The target is a DNA-binding helix-turn-helix protein from the Terrabacteria group.

Target sequence: MDYDKNYIEVAYNPEELNEIFIKEFISFRKENNLTQDLFSKYSGVSREKIARIECGTSSPSILSLLKILGPIGYTIKIEKVKNK

Starting binder sequence: QSAADFSEEEKNKILDFGAKNASSEEMDLIIDAEVRIGRKKFRNAIADVVASKGKEEEKQELFALIDEYYPDPKEAKKAKKAVLKLIKAYLAAQ

Folding the sequences together gives this model.
Amino acid sequence: MDYDKNYIEVAYNPEELNEIFIKEFISFRKENNLTQDLFSKYSGVSREKIARIECGTSSPSILSLLKILGPIGYTIKIEKVKNK
Amino acid sequence: QSAADFSEEEKNKILDFGAKNASSEEMDLIIDAEVRIGRKKFRNAIADVVASKGKEEEKQELFALIDEYYPDPKEAKKAKKAVLKLIKAYLAAQ
Repeated sequence: MDYDKNYIEVAYNPEELNEIFIKEFISFRKENNLTQDLFSKYSGVSREKIARIECGTSSPSILSLLKILGPIGYTIKIEKVKNK
Repeated sequence: QSAADFSEEEKNKILDFGAKNASSEEMDLIIDAEVRIGRKKFRNAIADVVASKGKEEEKQELFALIDEYYPDPKEAKKAKKAVLKLIKAYLAAQ
């Protein structure tokens, strides 16, 4: 029984979602007046790794992201993609 | 040689070199340029300069691209300086 794929084709691909996340990660850091060095200091994650996340040359684990965000009171939530 | 001869992974290694070796301030300027210009355009322009080993024509194309996305010439100059320093250091390490 073949499922009709046409009604599902309007989703972001993972690469597009990743680019959106990276832009939001950078914006979040800047809006909170945090340098990459300060993220590193608070998280214990190397500045090099934070820079690699931001330039997209490293795909961080969920745990790595929580190590960076948790010390400043933030977490990660599963969210529905909006098509607007 | 041009950016067309570089795989995406080879282009990414240039930025990864910056993440490892550039100062926090320099890397922030490089990342800011990437966000403004777009990853593909930015990395292709850098790869063109790398592939040509720093030819003036390719550098001027990169500068024109940066100027297009930076309304303030002083901020464009900072971005150009940081990006060129990355490229020069990368080429020297090869």

Every structure here was modelled, and every binding outcome is a prediction from those models rather than a measurement.

In the first round, the binder took the swaps S24Q and D28F, and was predicted to bind more weakly. On its second helix, Ser24 had only brushed the target, but Asp28 had formed salt bridges with the target's Arg29 and Lys30. The variant could not be placed reliably. Phenylalanine cannot pair with those positive charges, a plausible cost, though Gln24 may have contributed. The starting design remained the running best.

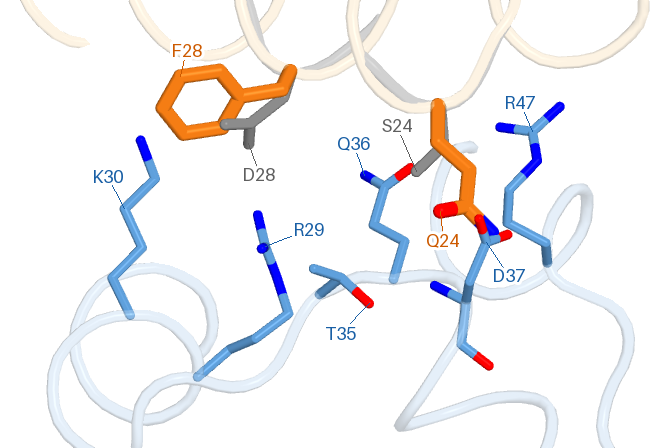
D28F and S24Q are laid onto the earlier pose near target Arg29, Lys30 and Asp37, with old side chains gray, new ones orange and target residues blue. Throughout, dashed lines are the polar contacts of just the one model drawn; the text counts only contacts that most of the models share.

The second round brought D28E and A89E, which were expected to help. Glu28 kept the negative charge on a longer arm, trading the salt bridges for contact with the target's Thr35 and Gln36, including a hydrogen bond to the Gln36 backbone. Position 89, on the binder's fifth helix, had no lasting target contact either way. That suggests Glu28 mattered more, although neither swap was tested alone. Both entered the running best.

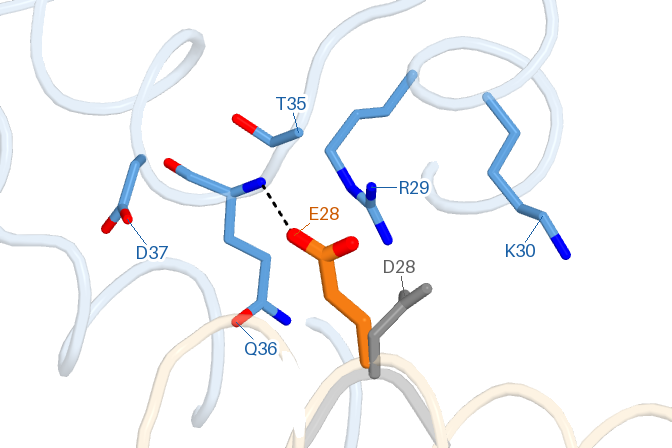
D28E is shown with target Arg29, Lys30, Thr35 and Gln36.

With A22L and S24A, binding was predicted to weaken. Binder position 22, in a loop, kept its backbone hydrogen bond to the target's Arg47, and Ala24 now rested against that same arginine. Elsewhere, though, the binder's Lys20 came up against the target's Arg52. Bringing positive charges together may have outweighed the added contact. The swaps were dropped.

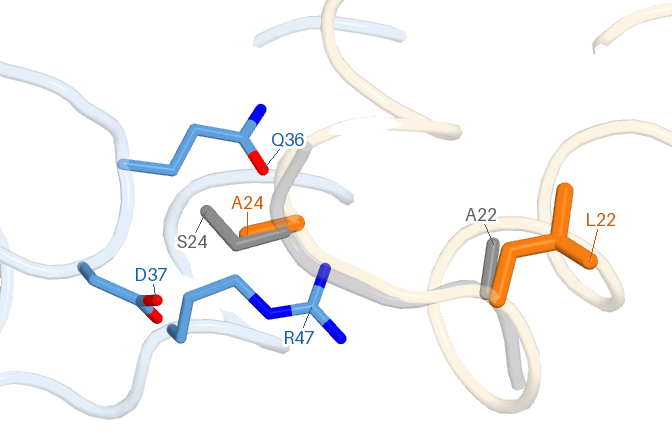
S24A and A22L appear beside target Gln36, Asp37 and Arg47.

Round four paired D32R with R39L and was expected to hurt badly. The binder's Asp32 had made a salt bridge with the target's Lys30, while Arg39, on the third helix, had only skimmed the surface around target Glu19 and Cys55. No dependable complex emerged. An arginine facing Lys30 could turn attraction into repulsion, but its effect cannot be separated from that of Leu39.

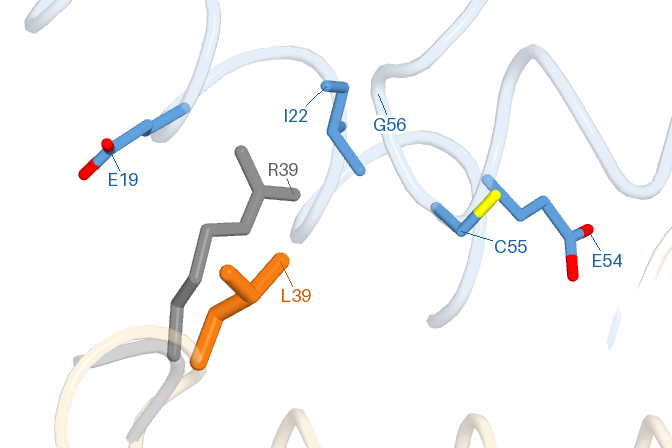
R39L is overlaid on the earlier pose near target Glu19, Ile22 and Cys55.

N12S and L15Y, both on the binder's first helix, gave a design predicted to bind far more weakly. Asn12 had grazed the target's Thr57, and Leu15 had nestled against its Cys55. The model found no convincing placement afterward. Perhaps tyrosine's rigid ring and polar tip fitted poorly where leucine had sat.

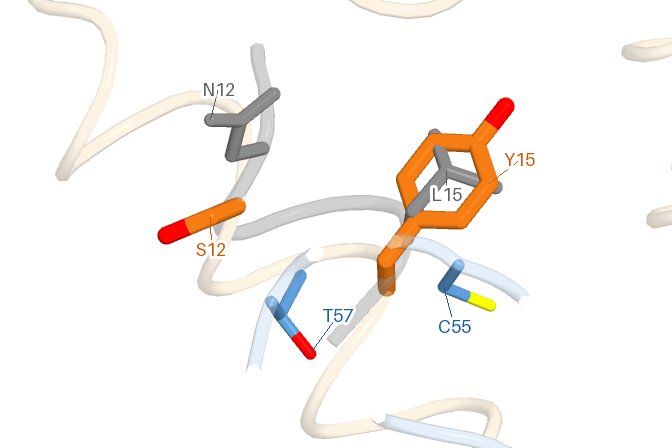
L15Y and N12S are shown with target Cys55 and Thr57.

Next came A19G and I31P, and a large loss in predicted binding. The binder's Ala19 had lain against target Ala51 and Arg52, its backbone hydrogen-bonded to Arg47, while Ile31 had leaned on target Ile26 and Glu54. Glycine loosens a helix and proline interrupts its backbone hydrogen bonding, so both contact helices may have suffered. The variant's position on the target was left uncertain.

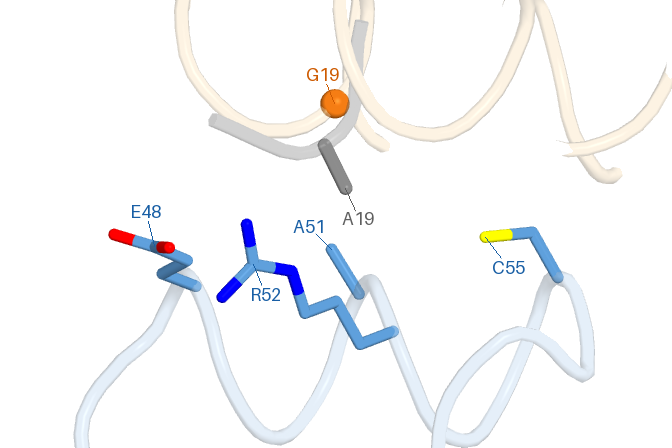
A19G is superimposed on the earlier pose beside target Ala51 and Arg52.

In round seven, K20D and S24D were expected to hurt severely. The binder's Lys20 had rested against the target's Glu48, and Ser24 had sat near its Asp37. The new aspartates would each put a negative charge near an acidic target residue. Repulsion is a reasonable guess, but there was no trustworthy pose in which to check it.

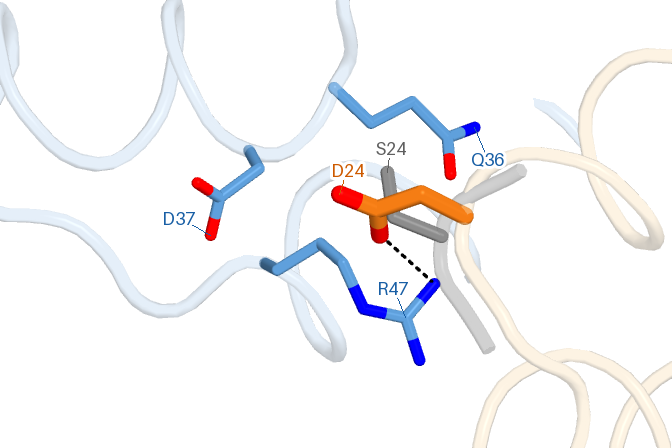
S24D is drawn with target Gln36, Asp37 and Arg47.

The binder carrying A19T and M27I was predicted to bind much more weakly. Ala19 had fitted against target Ala51 and Arg52, and Met27 against target Cys55. Both replacements branch close to the backbone, which can crowd a close contact between helices. That might explain why the variant found no clear binding position.

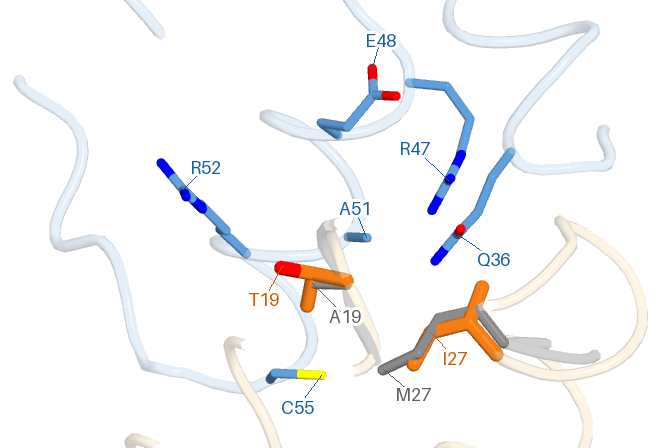
A19T and M27I appear with target Arg47, Ala51, Arg52 and Cys55.

Round nine tried A19L with R39G, a combination expected to hurt greatly. Leucine needed more room than the binder's Ala19 had occupied against target Ala51 and Arg52. Glycine removed Arg39's light contacts and may have loosened the third helix. The complex could not be modelled with confidence, and either swap could have been responsible.

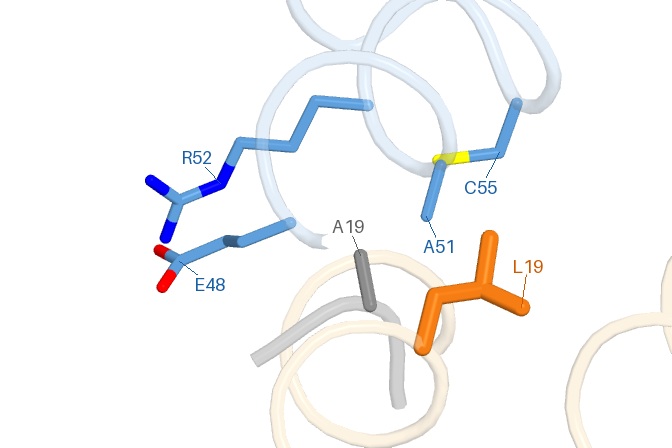
A19L is laid onto the earlier pose near target Glu48, Ala51 and Arg52.

Predicted binding fell steeply with E28F and R39M, which put nonpolar side chains in place of charged ones. The binder's Glu28 had touched target Thr35 and hydrogen-bonded to the backbone of Gln36, something a phenylalanine side chain cannot do. Arg39 had contributed little direct contact. As in the first round, a design with Phe28 had no reliable placement, suggesting that this site prefers a polar partner.

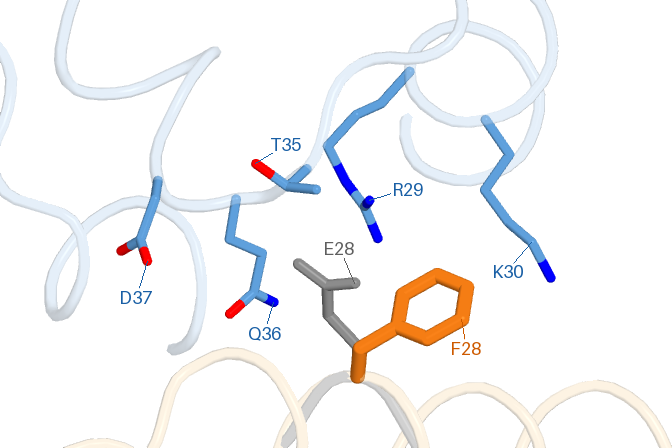
E28F is overlaid on the earlier pose with target Arg29, Thr35 and Gln36.

Round eleven introduced D16M and R39Y, and the result was predicted to bind far more weakly. On the binder's first helix, Asp16 had made a salt bridge with target Arg52 and a hydrogen bond to Thr57. Methionine could replace neither, while tyrosine brought a bulky ring to the lightly engaged position 39. The model settled on no credible arrangement.

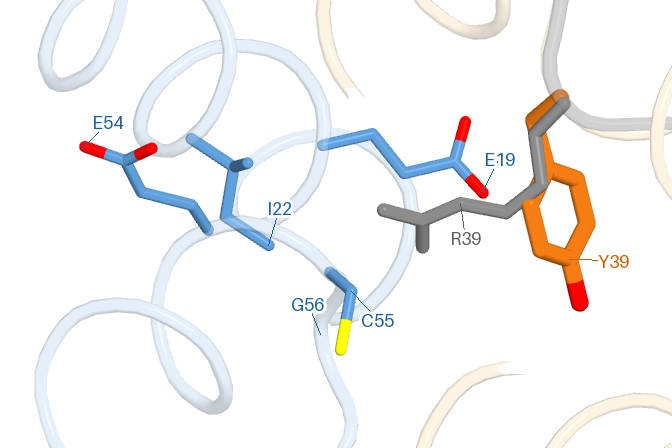
R39Y is superimposed on the earlier pose near target Glu19, Ile22 and Cys55.

D16Q together with I31Y was expected to do serious harm. Glutamine can hydrogen-bond, but lacks the charge with which the binder's Asp16 had paired with target Arg52. Tyrosine may also have been too large for Ile31's place against target Ile26 and Glu54. With the pose again unresolved, these remained inferences, and the design from round two was still the running best.

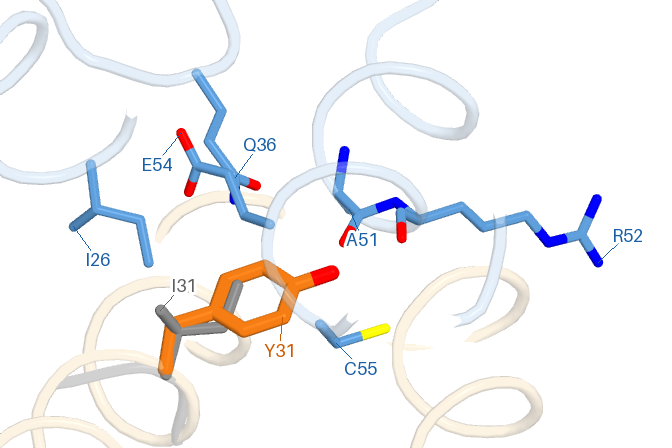
I31Y is laid onto the earlier pose beside target Ile26, Glu54 and Cys55.

In round thirteen, E34Q and R39D were predicted to tighten binding. The binder's Glu34 had hovered near target Glu54 and Cys55, whereas Gln34 settled against Cys55 and hydrogen-bonded to its backbone. Removing a negative charge near Glu54 may have allowed the closer approach. Asp39 made only glancing contact, and the binder's Glu28 lost touch with target Thr35. Gln34 looked the likelier source of the gain, but both swaps passed into the running best.

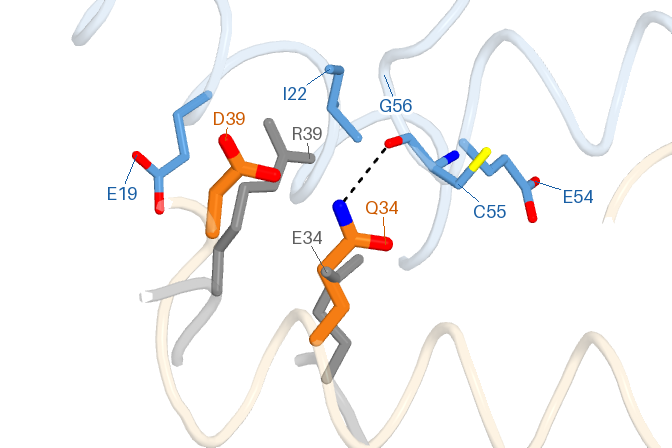
R39D and E34Q are shown with target Glu19, Glu54 and Cys55.

The next swaps, K20T and E28M, were expected to hurt heavily. In the running best, the binder's Lys20 lay against target Glu48, and Glu28 now formed a salt bridge with target Arg29. The swaps removed both complementary charges at once, which may be why no dependable pose was found.

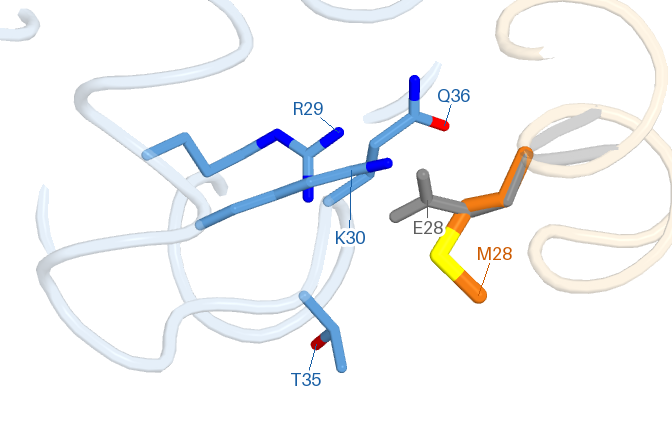
E28M is overlaid on the earlier pose near target Arg29, Lys30 and Gln36.

Round fifteen, with K20R and R43S, yielded a binder predicted to bind more weakly. Arg20 kept lysine's charge, but gave up the contact with target Glu48 and lay near the positive Arg52 instead. On the binder's third helix, Arg43 had hydrogen-bonded to the backbone of target Cys55, and the shorter serine made no persistent contact. Either change could have been costly, and neither was kept.

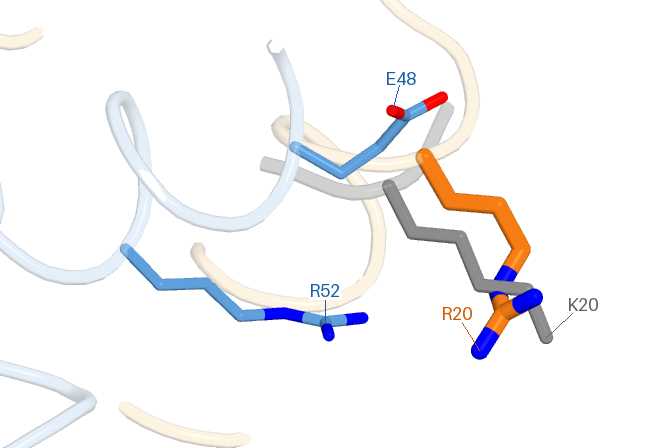
K20R appears with target Glu48 and Arg52.

S24N and D39R followed, and the design was predicted to bind far more tightly. Where Ser24 had barely reached the target, Asn24 hydrogen-bonded to its Asp37 and Arg47. A neutral amide can donate and accept hydrogen bonds, which suits a spot between opposite charges. The restored Arg39 now formed a salt bridge with target Glu19, lay against Ile22 and Gly56, and hydrogen-bonded to the Cys55 backbone.

The rest of the binder adjusted too. Leu15 came against target Cys55, Met27 moved from Cys55 to Arg47 and Ala51, and Gln34 lost its Cys55 contacts. Arginine had been only lightly engaged at position 39 before round thirteen, so its fuller role probably depended on the surrounding changes. Both swaps joined the running best.

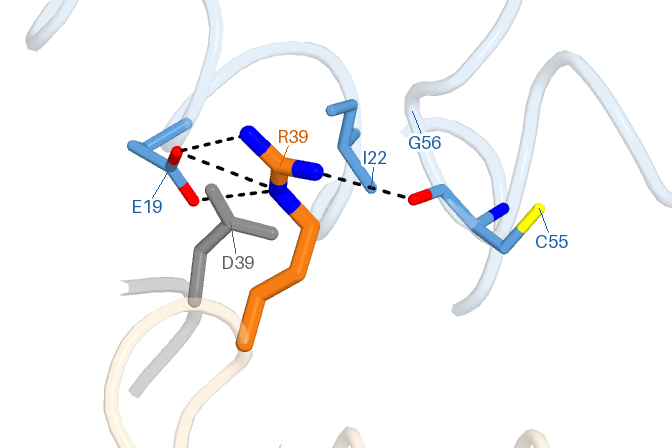
D39R is drawn with target Glu19, Ile22, Cys55 and Gly56.

In round seventeen, K20E and V35I were expected to hurt a great deal. The binder's Glu20 left target Glu48 and formed a salt bridge with Arg52, while Ile35 touched target Ile26 just as Val35 had. These contacts did not explain the loss. A new salt bridge alone was no guarantee of tighter predicted binding.

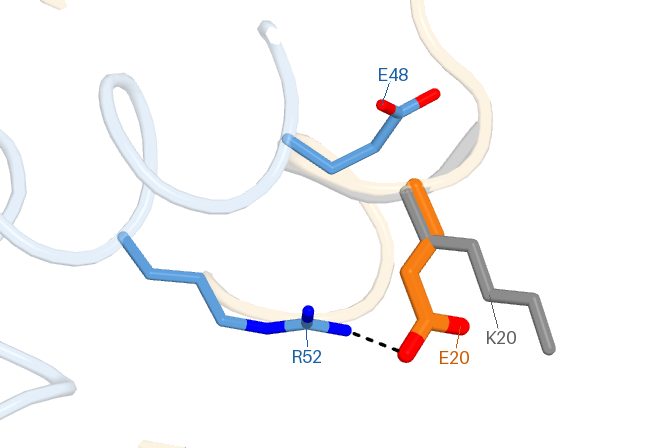
K20E is shown beside target Glu48 and Arg52.

Much weaker binding was predicted for A19M with A22G. The binder's Met19 touched target Ala51 and Cys55, but lost alanine's contact with Arg52 and the backbone hydrogen bond to Arg47. Gly22 lost its backbone bond to Arg47 as well, and Leu15 came away from Cys55. A larger side chain and a more flexible loop may together have unseated this stretch of the binder.

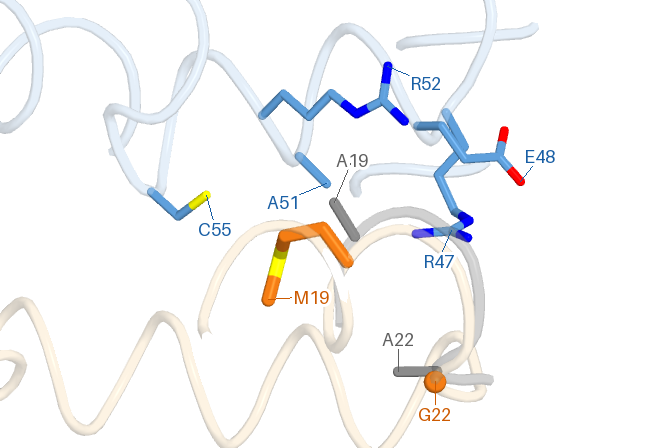
A19M and A22G appear with target Arg47, Ala51, Arg52 and Cys55.

Round nineteen combined S23D and R43K, which were expected to hurt. In the binder's loop, Asp23 only grazed target Arg47, as serine had, despite its complementary charge. Lys43 lost arginine's faint contacts with target Cys55 and Thr57. Although Asn24 gained a hydrogen bond to the target's Asp37 backbone, the binder's Ala19, Asn24 and Met27 all lost interactions with Arg47, a likely reason for the decline. The swaps were discarded.

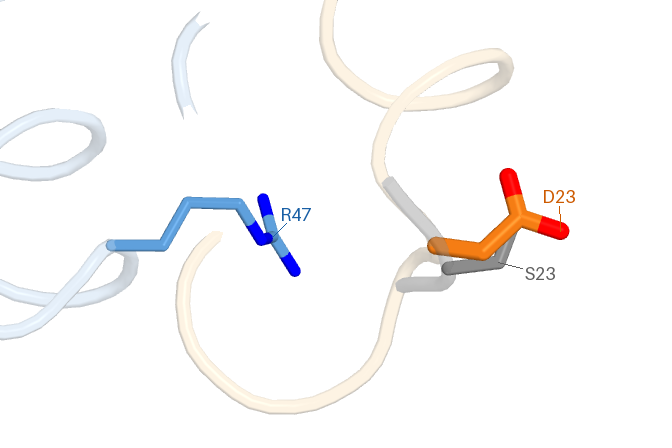
S23D is drawn with target Arg47.

The best design overall was the one from round sixteen, carrying S24N, D28E, E34Q and A89E, with position 39 back at its original arginine. Its interface was modelled with confidence, and it was predicted to bind far more tightly than the starting design.

Final binder sequence: QSAADFSEEEKNKILDFGAKNASNEEMELIIDAQVRIGRKKFRNAIADVVASKGKEEEKQELFALIDEYYPDPKEAKKAKKAVLKLIKEYLAAQ

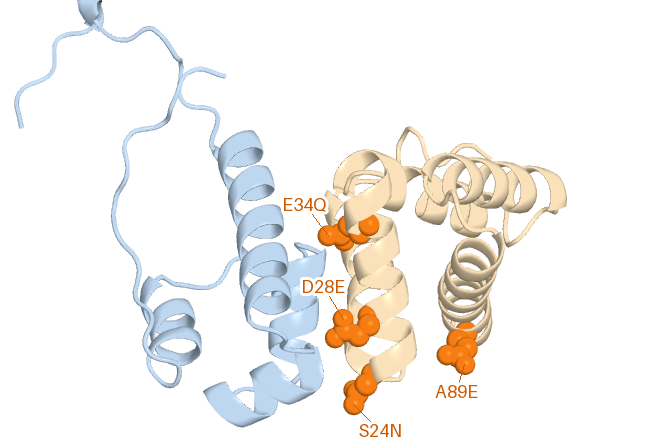
The whole final complex shows the target in pale blue, the binder in pale orange and the side chains that differ from the start as orange spheres.

So what did this target want? Because the swaps came in pairs, the preferences at single positions remain inferences. The predictions favored well-placed charges: binder Asp16 against target Arg52 and Thr57, Glu28 against Arg29 and the Gln36 backbone, Lys20 beside Glu48, and Arg39 reaching Glu19 and the Cys55 backbone. They also favored neutral amides, with binder Asn24 linking target Asp37 and Arg47, and Gln34 bonding to the Glu54 backbone in the final model.

The nonpolar contacts came from binder Leu15, Met27, Ile31 and Val35, spread over target Cys55, Ala51 and Ile26. The predictions favored keeping a small alanine at binder positions 19 and 22, whose backbones held target Arg47. They disfavored designs with glycine or proline in the contact helices, aromatic rings at binder positions 15, 28, 31 or 39, anything larger than alanine at 19, or a lost negative charge at 16 or 28. Above all, they favored a binder that kept its hydrogen bonds to target Arg47 while meeting the surrounding charges with complementary side chains.